The target is the bacterial pilus assembly protein PilZ: MAEKRNINRYRKRLQLRFGENGPAHMAFTEDISESGLFIRTSRVYPPNTNLEIELLSIEDDELVNMKGVVMWAKAVPSALLRTAKKSGMGVKITNITSGEECYNKLLD

The starting binder is an antibody Fv, numbered sequentially along each chain: VH: QVQLVQSGAEVKKPGASVKVSCKASGYTKSPYSIHWVRQAPGQGLEWMGWIIFQLGTTNYAQKFQGRVTMTRDTSISTAYMELSRLRSDDTAVYYCARSIIFALSPTNAGFTYWGQGTLVTVSS VL: DIQMTQSPSSLSASVGDRVTITCRASQSIDYELNWYQQKPGKAPKLLIYAAFLLRSGVPSRFSGSGSGTDFTLTISSLQPEDFATYYCQQSYSDPTTFGQGTKVEIK

This is the structural model for those sequences.
Amino acid sequence: MAEKRNINRYRKRLQLRFGENGPAHMAFTEDISESGLFIRTSRVYPPNTNLEIELLSIEDDELVNMKGVVMWAKAVPSALLRTAKKSGMGVKITNITSGEECYNKLLD
Amino acid sequence: QVQLVQSGAEVKKPGASVKVSCKASGYTKSPYSIHWVRQAPGQGLEWMGWIIFQLGTTNYAQKFQGRVTMTRDTSISTAYMELSRLRSDDTAVYYCARSIIFALSPTNAGFTYWGQGTLVTVSS
Amino acid sequence: DIQMTQSPSSLSASVGDRVTITCRASQSIDYELNWYQQKPGKAPKLLIYAAFLLRSGVPSRFSGSGSGTDFTLTISSLQPEDFATYYCQQSYSDPTTFGQGTKVEIK
Repeated sequence: MAEKRNINRYRKRLQLRFGENGPAHMAFTEDISESGLFIRTSRVYPPNTNLEIELLSIEDDELVNMKGVVMWAKAVPSALLRTAKKSGMGVKITNITSGEECYNKLLD
Repeated sequence: QVQLVQSGAEVKKPGASVKVSCKASGYTKSPYSIHWVRQAPGQGLEWMGWIIFQLGTTNYAQKFQGRVTMTRDTSISTAYMELSRLRSDDTAVYYCARSIIFALSPTNAGFTYWGQGTLVTVSS
Repeated sequence: DIQMTQSPSSLSASVGDRVTITCRASQSIDYELNWYQQKPGKAPKLLIYAAFLLRSGVPSRFSGSGSGTDFTLTISSLQPEDFATYYCQQSYSDPTTFGQGTKVEIK
């Protein structure tokens, strides 16, 4: 899956907010693609959780509002912080409610 | 892309009022806040308050409550800051700065664009 | 209100030096800290937002780190154009607050 070239993934660290009942929690992307985000966070939701996401493009001075669903989640306890492992969630984008053109510019 | 252009320098006497304008140019799709920040000669940055440009709602630093009024005119993309009952220690450069409203918060993002500053001198 | 304390208030350094400026918040602000550079007679410029994200066009010798209460701005190899005053700002809660500034001067 990871080494396959079916979907381009772009390593971009972007500031966002996310949550189940509104984008309350701050986090960052590790990478983005046409269909999904890797959100790096210790605050993970279980798979199949629907999320509201507000992604900040500081360069375009614009927000991208989207809805997604958690496809996988990985929590790394604080005792393992010295490992190369990263806590976070793979989120599939189900809808971009505003800022789609801005999001497409970020896929570079 | 976005530029904030402020009105020119002003010289005022104690007790007077000053109103500084901040005109935005360039297109933006997302809601934003305009912050006013002043800097006395040789001193640091002092936040005065914000206005949510699309809504007109404001929040003022306690120090300026009762003396500052922030307004805007959406038809000309201009924000205003008025400071009344001026004192000599109000002498400063007054900046406007813009922040995108992120997570419904006018303070939650960095100030990406700044005006050039407006020197207000209060002298007797 | 969240108070932001910068250290040092000023420093003298030579071109090529590694410069470190710290900023401490009176309570946790997560990653919601911004760094600005201000040159004499000019408006501040946003360098770093969200503690560690560089704004486009900011040289890679600038870096930010920290979370919670303790934050650091580092210039890995000081250049002549980096002599300026640097401010931190918390954007976690209203009212937003600035540190008192750190003036970086030529030695």

The site spans target strands bearing R17, M26, F28, E54, L56 and L63, along with I58 and the acidic run E59 to E62. Heavy-chain CDR-H3 reaches across from target R17 to D61, CDR-H1 meets target E62 and L63, and the light chain covers target F28 and I58. Every structure and binding outcome here comes from computation, not measurement. Each round is compared with the parent, the best design so far.

## Round 1

Is predicted binding preserved with heavy-chain P106G and light-chain E32Y? Yes, essentially, and the parent stays. Heavy-chain 106 has no lasting target contact either way. Light-chain Y32 trades a salt bridge to target R17 for a hydrogen bond and reaches target M26, so that charge pair appears replaceable.

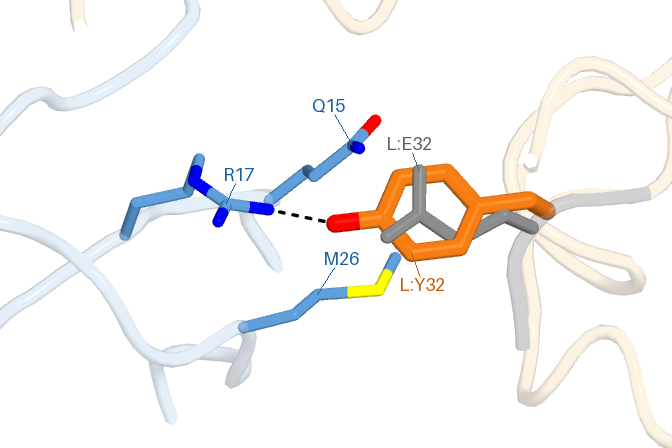
Light-chain E32Y near target Q15, R17 and M26, with the old side chain gray, the new one orange and target residues blue. In every panel, a dashed line is a polar contact in that particular model; some don't hold up in repeat predictions, and the text doesn't count them.

## Round 2

Do heavy-chain A103D and light-chain Y49H make modelled binding tighter, looser or the same? Looser, so both are dropped. Heavy-chain D103 gains a salt bridge to target R17 but loses alanine's backbone hydrogen bond to target E54, perhaps because the two acids repel. Light-chain H49 still touches target I58, though histidine is a more polar partner.

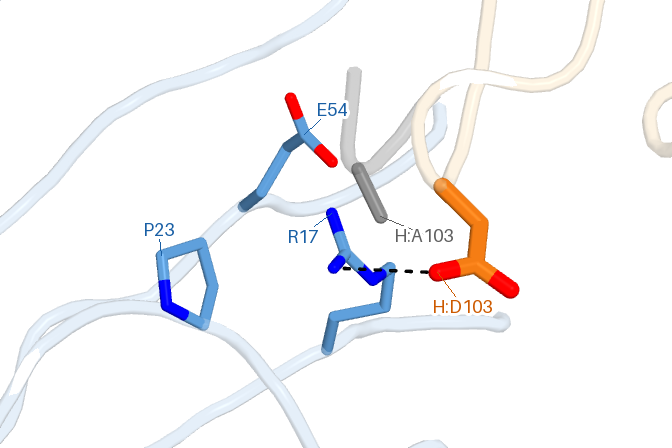
Heavy-chain A103D with target R17, P23 and E54.

## Round 3

Do heavy-chain F102D and L104S enhance predicted binding? No, they reduce it sharply and are discarded. The variant cannot be placed reliably on the target. In the parent, heavy-chain L104 only grazes target E54, while F102 lies across target Q15, L16, R17, E54, L56 and L63. Replacing that broad ring with a small acid is the likelier cause.

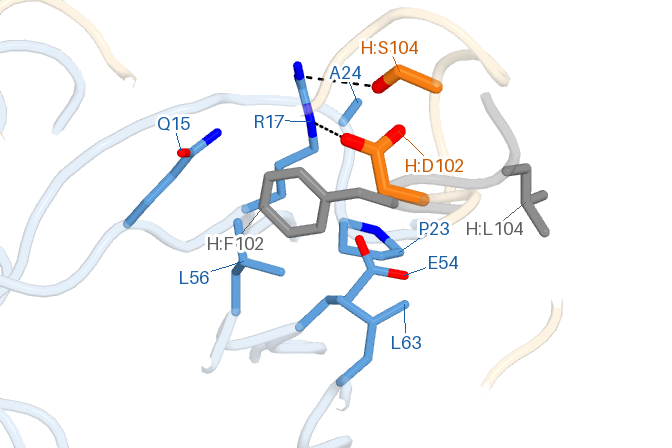
Heavy-chain F102D and L104S with target R17, E54, L56 and L63.

## Round 4

Does modelled binding survive heavy-chain T112S and light-chain L53T? No, it falls steeply, and the parent stands. No dependable complex emerges. Heavy-chain T112 had touched target I58 and hydrogen-bonded to D61, while light-chain L53 lay against target R13 and F28. Both substitutions remove nonpolar surface, and either could be responsible.

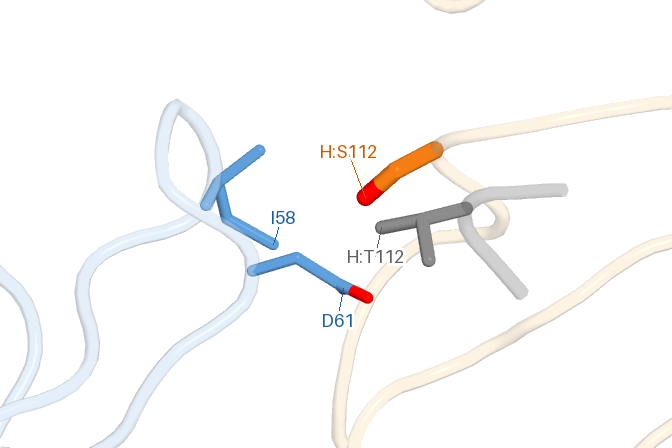
Heavy-chain T112S beside target I58 and D61.

## Round 5

What is the predicted verdict on heavy-chain I100V with light-chain E32D? Tighter, and this becomes the parent. Heavy-chain V100 gives up target L56, keeps D61, E62 and L63, and adds a backbone hydrogen bond to D61. Heavy-chain K29 and S30 also gain hydrogen bonds to target E62, while the shorter light-chain D32 loses the salt bridge to target R17. A closer fit along the acidic run may outweigh that loss.

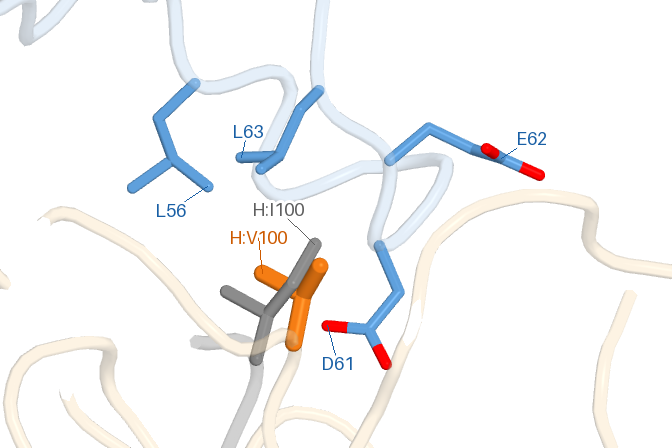
Heavy-chain I100V among target L56, D61, E62 and L63.

## Round 6

Is computed binding enhanced by heavy-chain S30I and S99N? No, it is greatly reduced, so neither is kept. Heavy-chain I30 touches target E62 and L63 but loses serine's hydrogen bonds to them, and N99 has no stable contact. Heavy-chain T112 also lets go of target D61, suggesting a disturbance along the whole acidic edge.

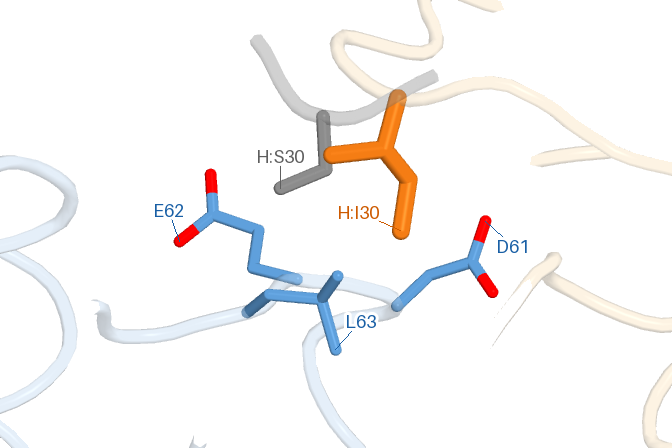
Heavy-chain S30I with target D61, E62 and L63.

## Round 7

Is predicted binding retained with heavy-chain F102V and light-chain R55Y? No, it drops drastically, and the parent remains. The binder's placement becomes uncertain. Light-chain R55 had only brushed target E59, so suspicion falls on heavy-chain 102: valine is hydrophobic, but probably too short to span target R17 to L63.

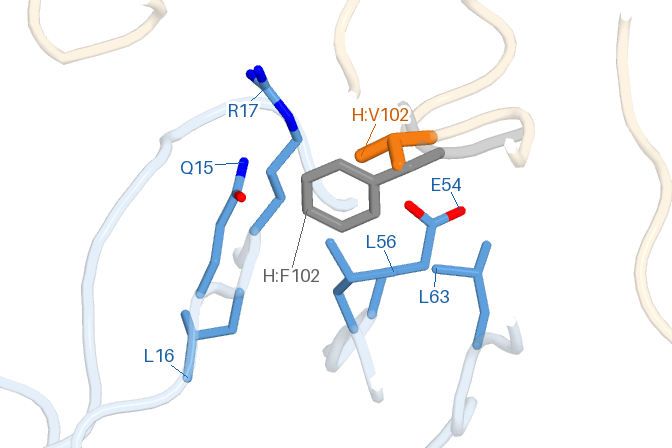
Heavy-chain F102V with target Q15, R17, E54, L56 and L63.

## Round 8

Do heavy-chain F102Y and light-chain F52L tighten or loosen modelled binding? Neither, to any clear degree, so the parent stays. Heavy-chain Y102 covers nearly the same patch as phenylalanine, and light-chain L52 still meets target F28. Some CDR-H1 hydrogen bonds to target E62 go, while light-chain contacts with target Q15 appear. Keeping a ring at heavy-chain 102 seems to preserve the fit.

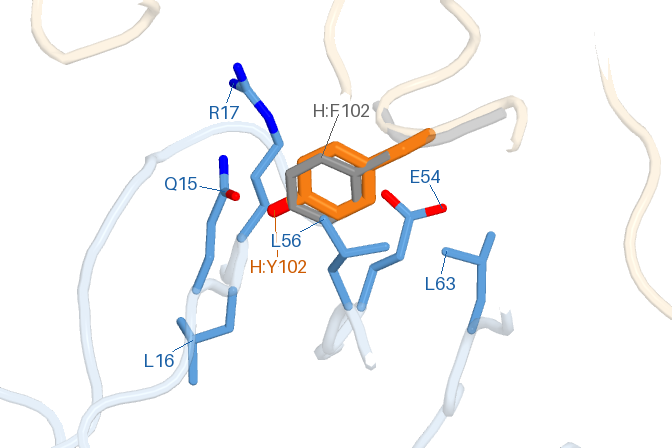
Heavy-chain F102Y with target Q15, R17, E54, L56 and L63.

## Round 9

Do heavy-chain Y27H and light-chain Y49F improve predicted binding? No, it is about unchanged, and they are set aside. Heavy-chain 27 loses only a glancing contact with target E62. Light-chain F49, in the framework, keeps target I58 and adds L56, so the tyrosine hydroxyl looks dispensable against these nonpolar residues.

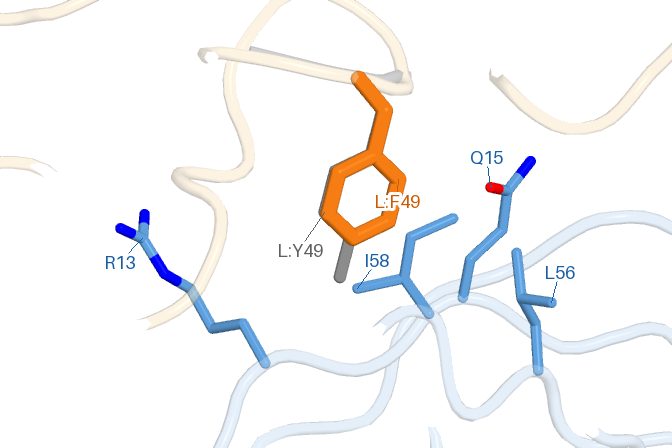
Light-chain Y49F near target L56 and I58.

## Round 10

Does computed binding hold up with heavy-chain S30A and R98K? Yes, essentially, though the parent is retained. Heavy-chain K98 keeps the salt bridge to target D61. Heavy-chain A30 loses serine's hydrogen bonds to target E62 and L63 at little apparent cost, so small size may matter more here than the hydroxyl.

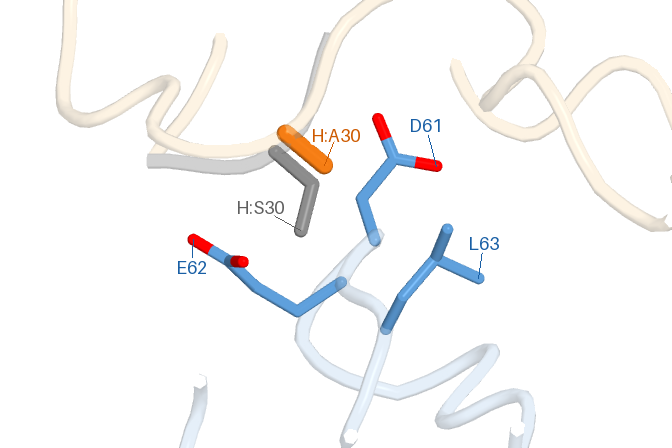
Heavy-chain S30A with target D61, E62 and L63.

## Round 11

Where do heavy-chain S30G and N108D leave predicted binding? Much looser, and both are rejected. With no trustworthy complex, contacts cannot explain the result. Glycine might make CDR-H1 too flexible beside target E62, or the new acid might unsettle CDR-H3, where N108 only skimmed target Q15 and R17.

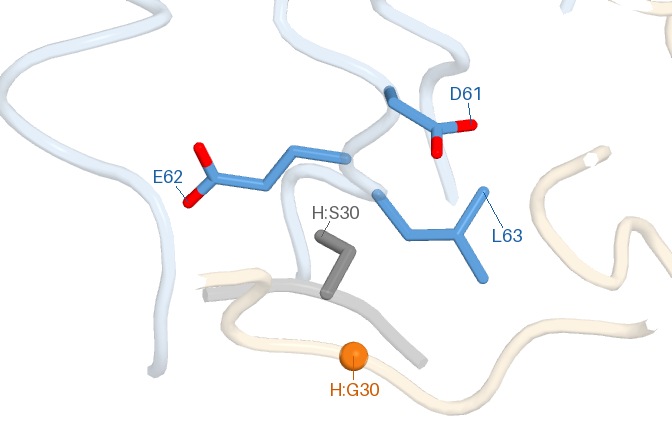
Heavy-chain S30G with target D61, E62 and L63.

## Round 12

Do heavy-chain S30H and V100T strengthen modelled binding? No, they weaken it greatly, leaving the parent in place. Heavy-chain H30 touches target E62 without serine's hydrogen bonds. Heavy-chain T100 hydrogen-bonds to target D61, but T112 loses its hold there. The resemblance to round 6 suggests that bulk at heavy-chain 30 displaces this edge.

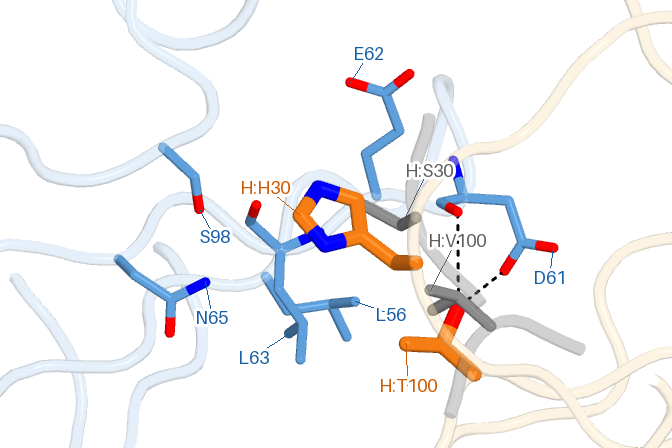
Heavy-chain V100T and S30H with target L56, D61, E62 and L63.

## Round 13

Is predicted binding preserved with heavy-chain G110P and light-chain F52I? Preserved and improved, giving a new parent. Light-chain I52 keeps target F28, and neighboring L53 gains target Q15. Heavy-chain P110 only lightly meets target L56 and I58. Such small contact changes explain little, though proline may stiffen CDR-H3 in a suitable shape.

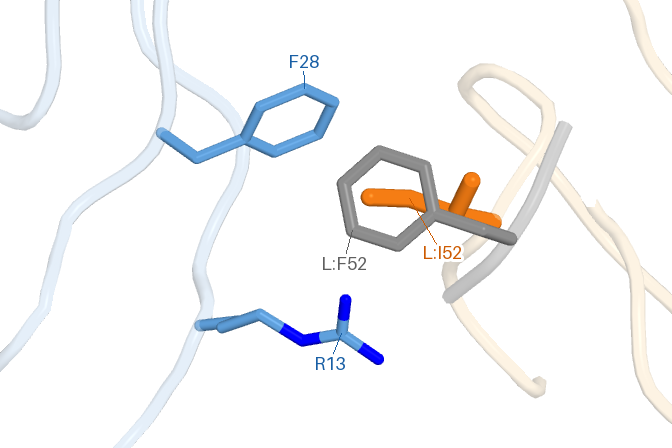
Light-chain F52I beside target R13 and F28.

## Round 14

Is modelled binding tighter, looser or the same with heavy-chain K29Y and T107A? Tighter, and both are carried forward. Heavy-chain Y29 keeps the backbone hydrogen bond to target E62, adds one to the backbone of L63, and nestles against target E62, L63, G99 and C102. Heavy-chain A107 merely grazes target R17, but CDR-H3 shifts: L104 gains target G22, P23 and A24 as F102 leaves target Q15, L16 and L56. Either new patch could supply the gain.

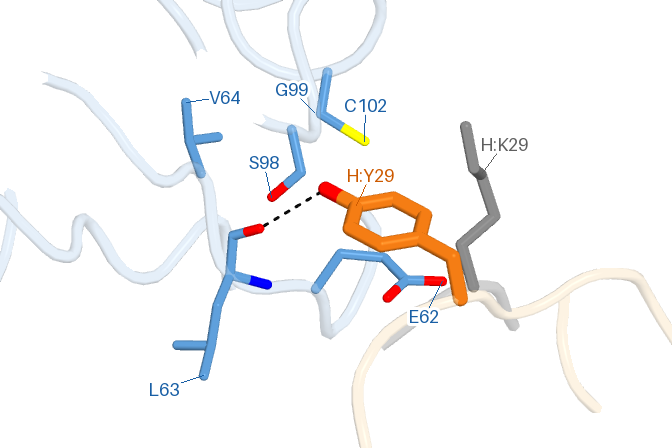
Heavy-chain K29Y with target E62, L63, G99 and C102.

## Round 15

Do heavy-chain P110V and light-chain A50V enhance computed binding? No, they reduce it severely and are dropped. Heavy-chain 110 moves from target L56 to I58, and light-chain V50 adds target Q15 to its contact with F28. The contacts do not account for so large a fall; lost loop rigidity or crowding by the larger valine at light-chain 50 might.

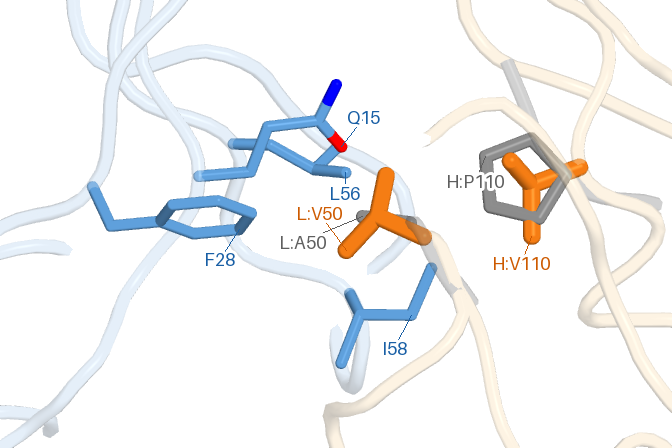
Light-chain A50V and heavy-chain P110V with target Q15, F28, L56 and I58.

## Round 16

Is predicted binding maintained with heavy-chain F102K and Y113R? No, it is reduced, so the parent stays. Heavy-chain K102 only skims target R17, E54 and L63, where the ring sat firmly. Heavy-chain R113 keeps target D61 and adds a hydrogen bond to the backbone of target E59, apparently too little to compensate.

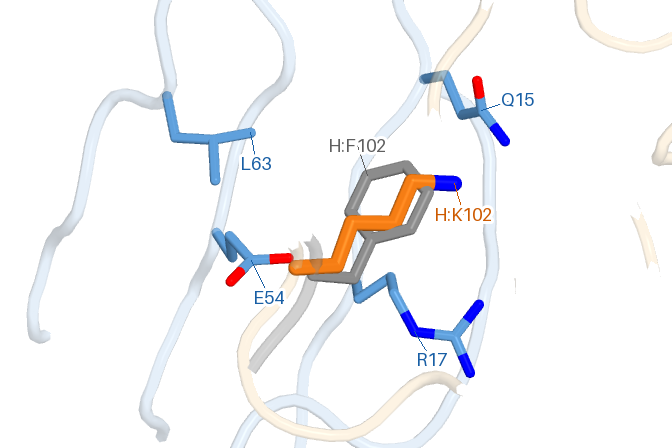
Heavy-chain F102K with target Q15, R17, E54 and L63.

## Round 17

Which way do light-chain Y31D and S91N move modelled binding? Far looser, and neither is kept. Light-chain 91 has no lasting target contact before or after. Light-chain D31 still touches target M26 and F28, but a charged group is probably a poor substitute for a ring against these hydrophobic side chains.

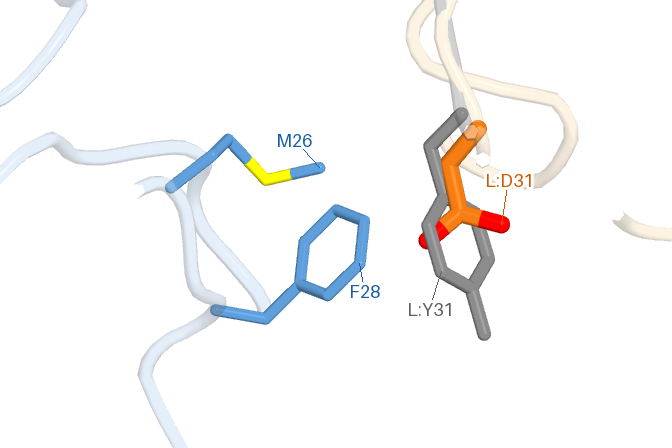
Light-chain Y31D beside target M26 and F28.

## The resulting design

The best design overall comes from round 14: VH: QVQLVQSGAEVKKPGASVKVSCKASGYTYSPYSIHWVRQAPGQGLEWMGWIIFQLGTTNYAQKFQGRVTMTRDTSISTAYMELSRLRSDDTAVYYCARSVIFALSPANAPFTYWGQGTLVTVSS VL: DIQMTQSPSSLSASVGDRVTITCRASQSIDYDLNWYQQKPGKAPKLLIYAAILLRSGVPSRFSGSGSGTDFTLTISSLQPEDFATYYCQQSYSDPTTFGQGTKVEIK

It carries heavy-chain K29Y, I100V, T107A and G110P with light-chain E32D and F52I. It is predicted to bind far better than the starting antibody, with a confidently modelled interface.

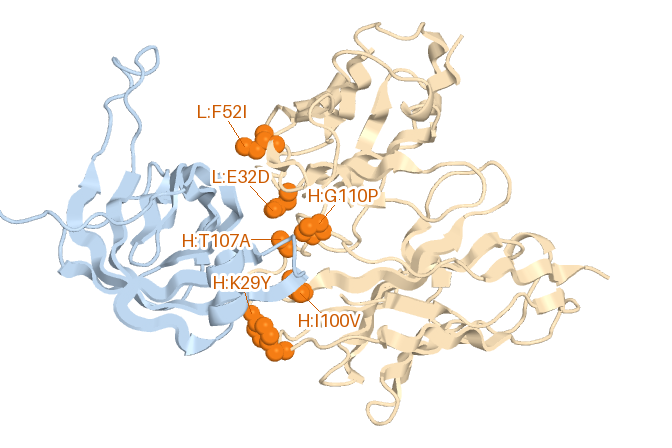
The whole final complex, with the target pale blue, the binder pale orange and side chains that differ from the start as orange spheres.

## What the target wants

Because the substitutions come in pairs, preferences at single positions are inferences. At the center, the predictions favor an aromatic ring at heavy-chain 102 over target R17, E54 and L63, with A103 holding target E54 through its backbone and P110 beside target L56.

Along target D61 to L63, they favor tyrosine at heavy-chain 29, serine or alanine at 30, a positive charge at 98, valine at 100 and threonine at 112. Around target M26, F28 and I58, they favor light-chain rings at 31 and 49, alanine at 50 and hydrophobic side chains at 52 and 53. A salt bridge to target R17 appears optional.

The predictions argue against a small or charged residue at heavy-chain 102, bulk or possibly glycine at heavy-chain 30, and acids at heavy-chain 103 or light-chain 31.